# Designing a minibinder for SigX

The target is the RNA polymerase sigma factor SigX from Saprospirales.

Target sequence: MSNISDASTDEVLVEKYLNTQRGAYFDILYKRYSAKVYARSISMLKDAELAQDAVQEIFIKVLTSISKFQGKSKFSSWLYSITYNYCIDLIRKNKKIKTVAMDKLGEIEDMHGDIDDKELMETKFEQLKVVLNEMPAQDKTILLMKYQDNMSIREIGELNGKSESATKMQIKRAKQKFMVLRTDLFPAEIY

Starting binder: DREEFKEYLRSTGAYPEYKRELDEVRRKLRRVRDNGDSGFTDDEILRLIFEYIELSAFIEFMEE

Predicted complex (target, then binder):
């Protein structure tokens, strides 16, 4: 028990869990990743209760699928792909998640005047959150995989069931769309 | 059981860690705003913005 160390790699913990069926190994993985999975889920779903439920459902799927993890990618990459797929499916099934972003974009166009620099910065970042959440979920997800999770083109393609060339093109298109949106919000910072 | 879940997340150490990360990301994004040449590439700026969105959503939840 106490010799099960937080220093063990994810892959070692997975192997030990599969060989022993001791829940303590999975509990370390859960503790290691639950906050990150929640943070990703709440940023995608924009609903704290849906995100809390998502953490539970995602880790249930991890537990039931962990024997299928073959180590072709990092455990974290595999976990994040499960997280993305769950959240995307939920967004598709639950259309009301998306209405706030368009209202906020309209409000962005109306903002001006006497706001101090600190409030203006927070308002611009809130506006950027709204605009990015209006990107198609698969475009936002592929950018997250590439730039936040540091996945290779090959890893992303394998996880998404697409060729490397198709993956490259999707990333390029999503990045171009993001850059257009960013330019509209931060014209002075982008030159 | 929202408050029980928050207490669990606190026990992971994520809240103080993510709060420090959010402060760092804010500082870097202020440099991007305030300078035409911030020293960050477009890819780095993209990463900072995604980090900001994710961290800010988490911290807002924890502090509600």
């Amino acid at each position: 028990m106490s010799n099960i160390s937080d220093a063990s790699t994810d892959e070692v913990l997975v192997e030990k869990y599969l060989n022993t069926q001791r829940g303590a190994y999975f509990d370390i993985l859960y503790k290691r990743y639950s906050a990150k999975v929640y943070a990703r889920s709440i940023s995608m779903l924009k609903d704290a209760e849906l995100a809390q439920d998502a953490v539970q459902e995602i880790f249930i799927k991890v537990l039931t699928s962990i024997s299928k993890f073959q180590g072709k990618s990092k455990f974290s990459s595999w976990l994040y792909s499960i997280t993305y797929n769950y959240c995307i499916d939920l967004i598709r099934k639950n259309k009301k998640i998306k209405t706030v972003a368009m209202d906020k974009l309209g409000e962005i166009e109306d903002m001006h005047g006497d706001i101090d620099d600190k409030e203006l910065m927070e308002t611009k970042f809130e506006q950027l959150k709204v605009v990015l959440n209006e990107m198609p979920a698969q475009d936002k997800t592929i950018l997250l995989m590439k730039y936040q999770d540091n996945m290779s083109i090959r890893e992303i393609g394998e996880l998404n069931g697409k060729s490397e060339s198709a993956t490259k093109m999707q990333i390029k298109r999503a990045k171009q769309k993001f850059m257009v949106l960013r330019t509209d919000l931060f014209p002075a910072e982008i030159y | 059981d929202r408050e029980e879940f928050k207490e669990y997340l606190r026990s992971t150490g994520a809240y103080p860690e993510y709060k420090r990360e959010l402060d760092e990301v804010r500082r870097k994004l202020r440099r991007v705003r305030d300078n035409g040449d911030s020293g960050f590439t477009d890819d780095e700026i993209l990463r900072l913005i995604f980090e900001y969105i994710e961290l800010s959503a988490f911290i807002e939840f924890m502090e509600e």

All structures and binding changes here are computational predictions, not experimental observations.

## Helix 1 and the ends of helix 3

Problem: Is the binder mutant L9Q+D43E+I45M predicted to bind less or more avidly than the reference, meaning the best design so far (here, the starting binder)?

Solution: Less avidly, by prediction. Q9 gains a hydrogen bond to target S34 but gives up leucine's contact with target Y38. E43 loses the salt bridge to target K175, and M45 only grazes target R182. Any of these losses could contribute, and the mutations are dropped.

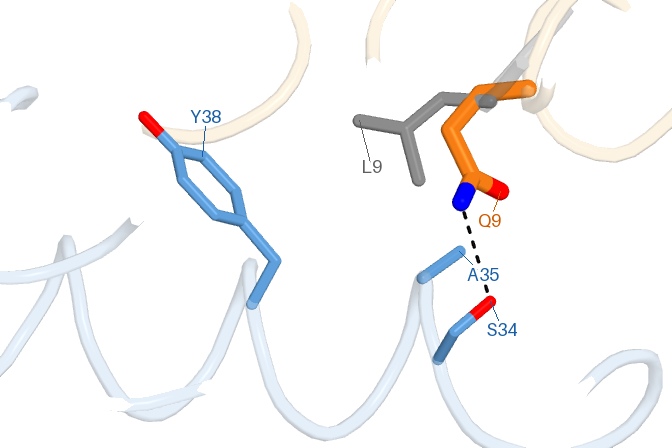
L9Q beside target S34, A35 and Y38, with the old side chain gray, the new one orange and target residues blue. Throughout, dashed lines are the polar contacts of just the one model drawn; the text follows the consensus of the predictions, so the two can differ.

Problem: Should we worry that Y52W+F61L might wreck binding?

Solution: No, predicted binding is about the same. W52 keeps target F125 and trades a hydrogen bond to target E122 for contact with K129. The smaller L61 holds target I42 and A48 but loses Y38. Both remain hydrophobic, which may explain the tolerance. The reference stays.

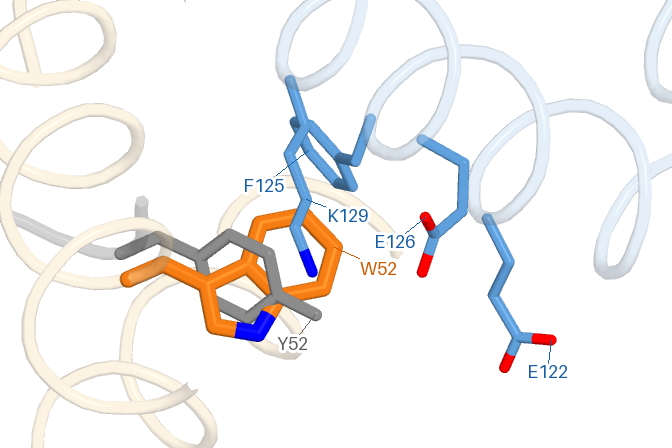
Y52W with target E122, F125, E126 and K129.

Problem: Label V32M+I45L+E60I as a predicted gain, loss or neutral change in binding.

Solution: Neutral, so the reference stands. M32 finds no steady partner, and L45 moves from target R182 to L128. I60 removes a negative charge near target E126 and touches target I108. Any benefit may be offset elsewhere, as binder R30 and R33 lose contact with target M121.

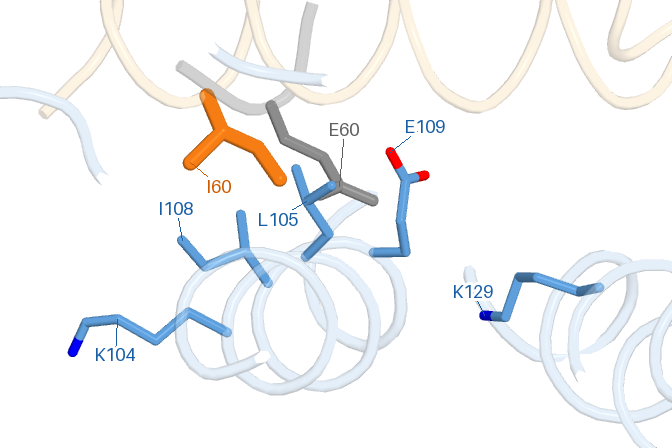
E60I with target L105, I108 and K129.

## Contacts near target A35, M121 and Y147

Problem: Is R30L+F58W expected to enhance or reduce affinity?

Solution: It is expected to reduce affinity greatly, and is discarded. L30 still touches target M121. W58 retains target A35, Y38 and A39 and adds a hydrogen bond to the A35 backbone, while binder A57 loses target S43. These small changes do not explain so large a drop.

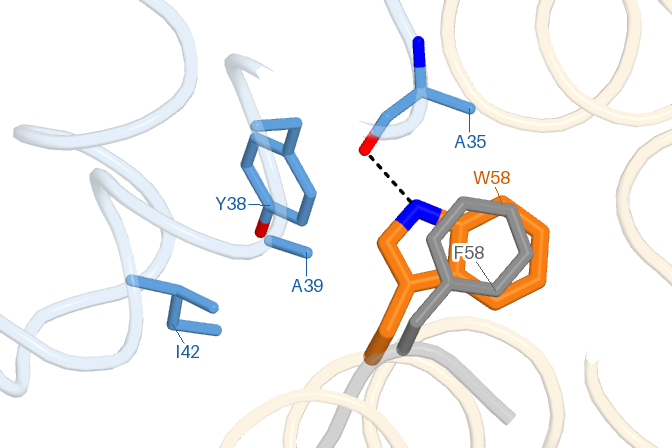
F58W with target A35, Y38, A39 and I42.

Problem: Does the model have L9K+R26Y+D43Q binding less or more avidly than the reference?

Solution: Far less avidly in the model, so the reference is kept. The mutant cannot be placed reliably, leaving its contacts unknown. In the reference, L9 lies against target A35 and Y38, while R26 and D43 form salt bridges with target E122 and K175. Charging the first position and neutralizing the others may undermine these interactions.

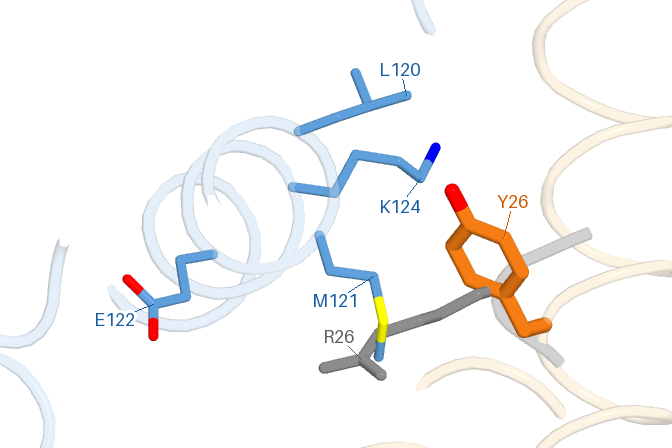
R26Y with target L120, M121, E122 and K124.

Problem: Is there reason to fear that R30Q+R47H might spoil binding?

Solution: No, it seems to leave predicted binding alone. Q30 lets go of target M121. H47 preserves arginine's contact with target Y147, including the backbone hydrogen bond, and also reaches Q148. Neither arginine appears essential, but the reference is unchanged.

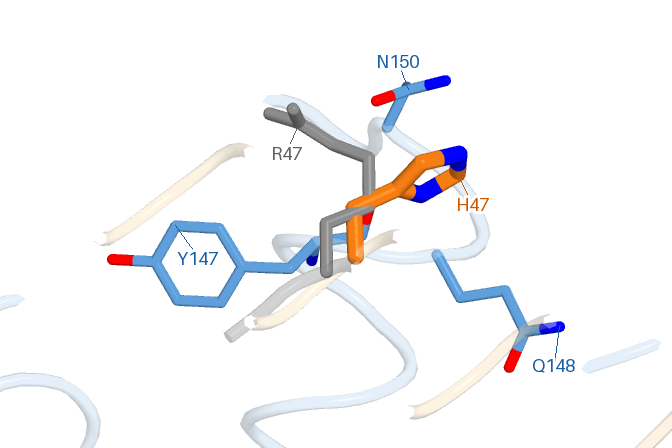
R47H with target Y147, Q148 and N150.

## The binder's N-terminus and the middle of helix 3

Problem: Classify the predicted effect of R2L+R26E on binding as gain, loss or neutral.

Solution: Gain, and this mutant becomes the reference. Where R2 only brushed target A48 and Q52, L2 settles against A48, E49 and Q52. E26 gives up the salt bridge to target E122 and hardly reaches K118 and M121. Leucine's packing plausibly outweighs the lost bridge, although neither mutation is tested alone.

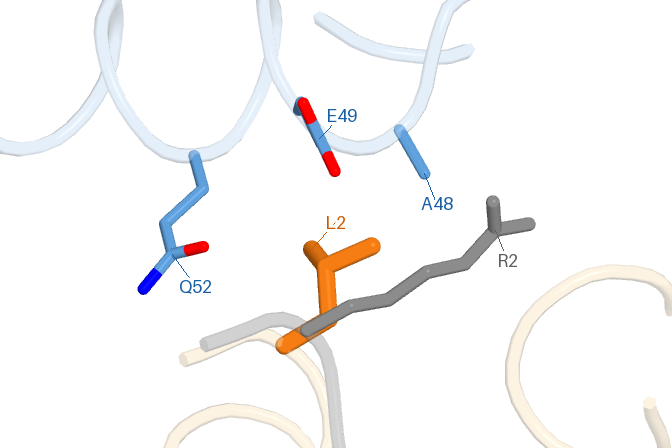
R2L with target A48, E49 and Q52.

Problem: Should F50I+Y52F be expected to raise or lower affinity?

Solution: It is expected to lower affinity, and is not kept. F50 fits among target L132, L143, L144 and Q148, whereas I50 retains only L143 and Q148. F52 meets target F125 just as tyrosine did. Poorer filling of the hydrophobic patch is a possible cause, but Y52F may share the blame.

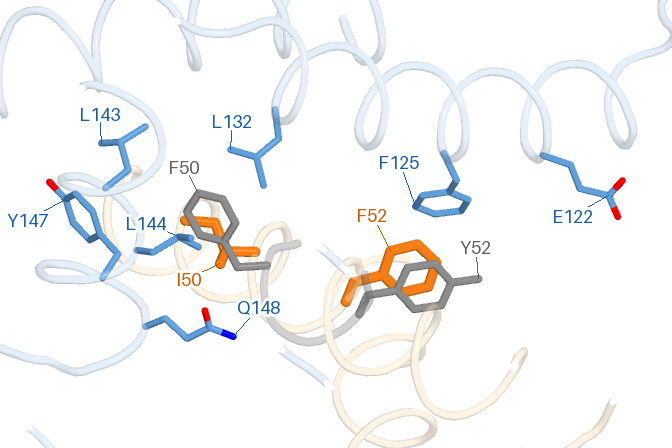
F50I+Y52F with target F125, L132, L143, L144 and Q148.

Problem: Is R47Q+I49Y+A57Q predicted to hold the target less or more avidly than the reference?

Solution: Less avidly, the model says, so the reference stays. Q47 loses the hydrogen bond to the backbone of target Y147. Y49 keeps target L128 and adds F125. A57 sat closely against target I42 and S43, but Q57 merely skims S43, suggesting that a longer polar side chain fits poorly there.

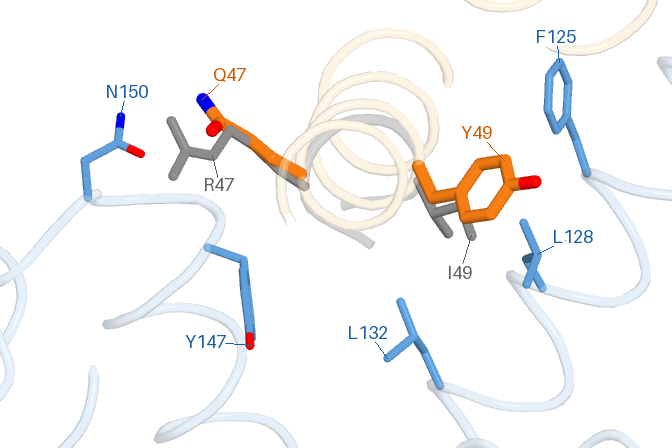
R47Q+I49Y with target F125, L128, Y147 and N150.

## Contacts near target Y38 and F125

Problem: Should we be concerned that Y18F+F58E might damage binding?

Solution: Yes, binding is predicted to worsen sharply, and the mutant is discarded. No trustworthy arrangement of the complex emerges. F18 lacks the hydroxyl with which Y18 bonded to the backbone of target K36. E58 puts a charge where a ring covered target A35, Y38 and A39, probably a poor match for that largely nonpolar surface.

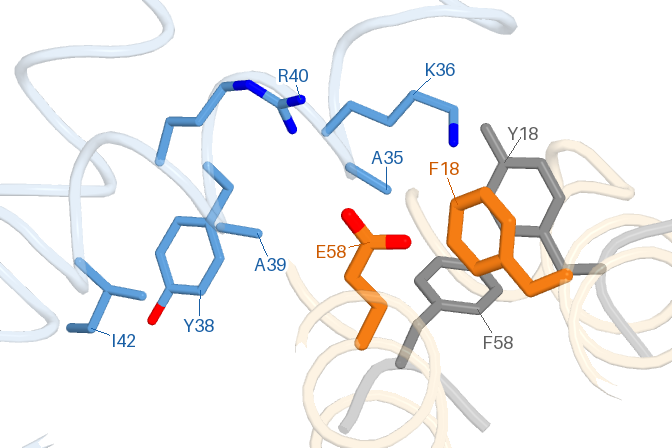
Y18F+F58E with target A35, K36, Y38 and A39.

Problem: Label Y52E+F58I as gain, loss or neutral for modelled binding.

Solution: A large loss, leaving the reference in place. E52 abandons target F125 and scarcely meets K129. I58 touches target A35, K36 and A39 but misses Y38. The binder shifts, and its L9 also loses target Y38. Either missing ring may have helped to seat it.

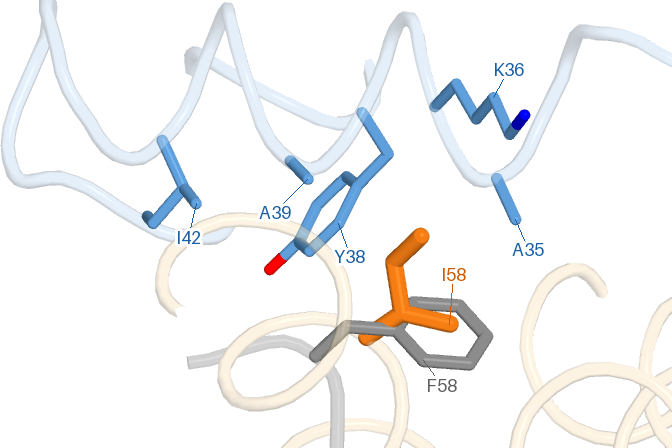
F58I with target A35, K36, Y38 and A39.

Problem: Is Y52F+I53V+A57Q expected to be affinity-enhancing or affinity-reducing?

Solution: It is expected to be reducing, and is dropped. F52 adds contact with target K129, and V53 adds target L128 while keeping K129 and L132. Q57, however, loosens the fit against target I42 and S43. Both A57Q and Y52F have now appeared in two poorer mutants, making them suspects without isolating either.

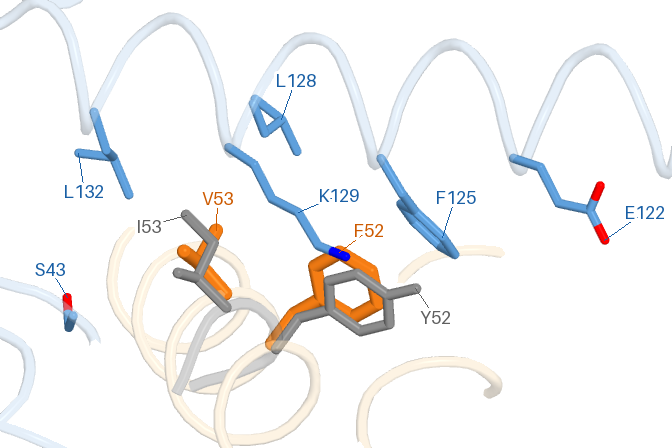
Y52F+I53V with target F125, L128, K129 and L132.

## Around target L132 and Q148

Problem: Is R30Q+F50L computed to bind less or more avidly than the reference?

Solution: Much less avidly, by computation, so it is set aside. Q30 again loses target M121. The binder sits differently, with L50 leaving target L143, L144 and Q148 for F125, L128, K129 and F178, while retaining L132. Since R30Q was tolerated alongside R47H, F50L is the likelier cause, though the reference has since changed.

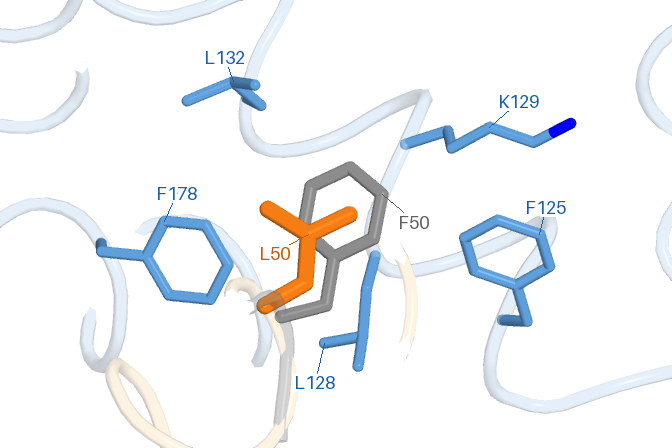
F50L with target F125, L128, K129, L132 and F178, the old binder overlaid on the new pose.

Problem: Need we worry that L29W+F50V might wreck binding?

Solution: No, predicted binding hardly moves, and the reference stands. V50 loses target L143 but keeps L132, L144 and Q148 and adds Y147. W29 spreads from target F125 onto M121 and L128. Its larger ring may compensate for the small valine; either way, position 50 need not always be aromatic.

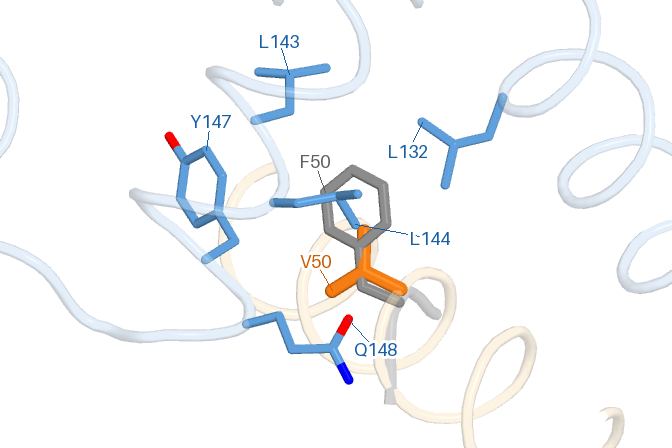
F50V with target L132, L143, L144, Y147 and Q148.

Problem: Mark R47Q+E54V+L55A as a predicted gain, loss or neutral change in binding.

Solution: Gain, and this mutant becomes the reference. V54 gives up salt bridges to target K36 and R40 and a hydrogen bond to Q148, yet still rests against A39, R40 and Q148. Q47 has only glancing contact with target Y147 and N150, and position 55 has no steady partner before or after. Binder L9 and T12 gain contacts with target S34 and K31, respectively. Valine may avoid the cost of partly burying a charge, but the contacts alone do not explain the gain, and no mutation is isolated.

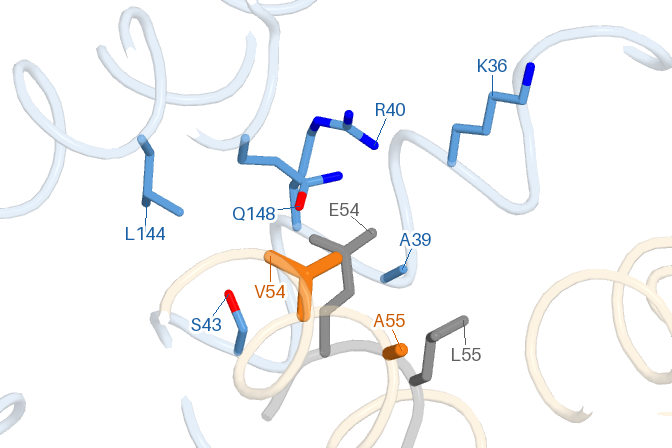
E54V+L55A with target K36, A39, R40 and Q148.

## The whole interface

The best design carries R2L+R26E+R47Q+E54V+L55A and is predicted to bind better than the starting binder.

Final binder: DLEEFKEYLRSTGAYPEYKRELDEVERKLRRVRDNGDSGFTDDEILQLIFEYIVASAFIEFMEE

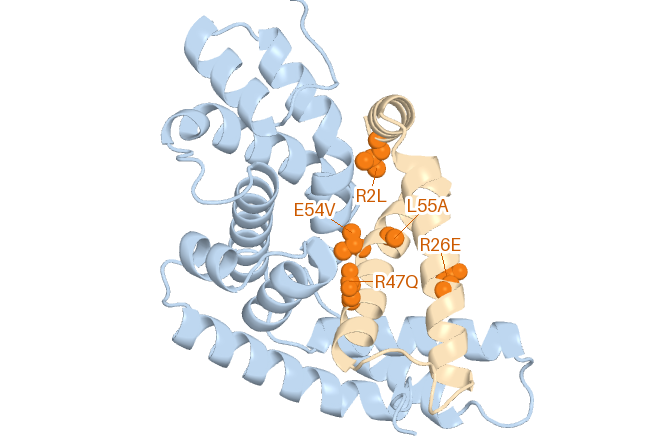
The final complex, with the target pale blue, the binder pale orange and side chains that differ from the start as orange spheres.

The predictions favor a mostly hydrophobic face on binder helix 3. L46, I49, F50 and I53 cover the target surface formed by L128, L132, L143, L144, Y147 and F178. F58, supported by binder F5, L9 and F61, covers the region around target Y38. The favored designs have tyrosine or tryptophan at binder position 52 against target F125, a small alanine at 57, and acidic D42 and D43 paired with target R182 and K175. Nonpolar L2 and V54 each belong to an improved combination.

The predictions argue against replacing binder F58, since tryptophan, glutamate and isoleucine all accompany large losses. They also counsel caution with glutamine at 57, phenylalanine or glutamate at 52, polar residues at 9 together with changes to D43, and smaller residues at 50 without added packing nearby. Because every mutant combines mutations, these preferences remain inferences.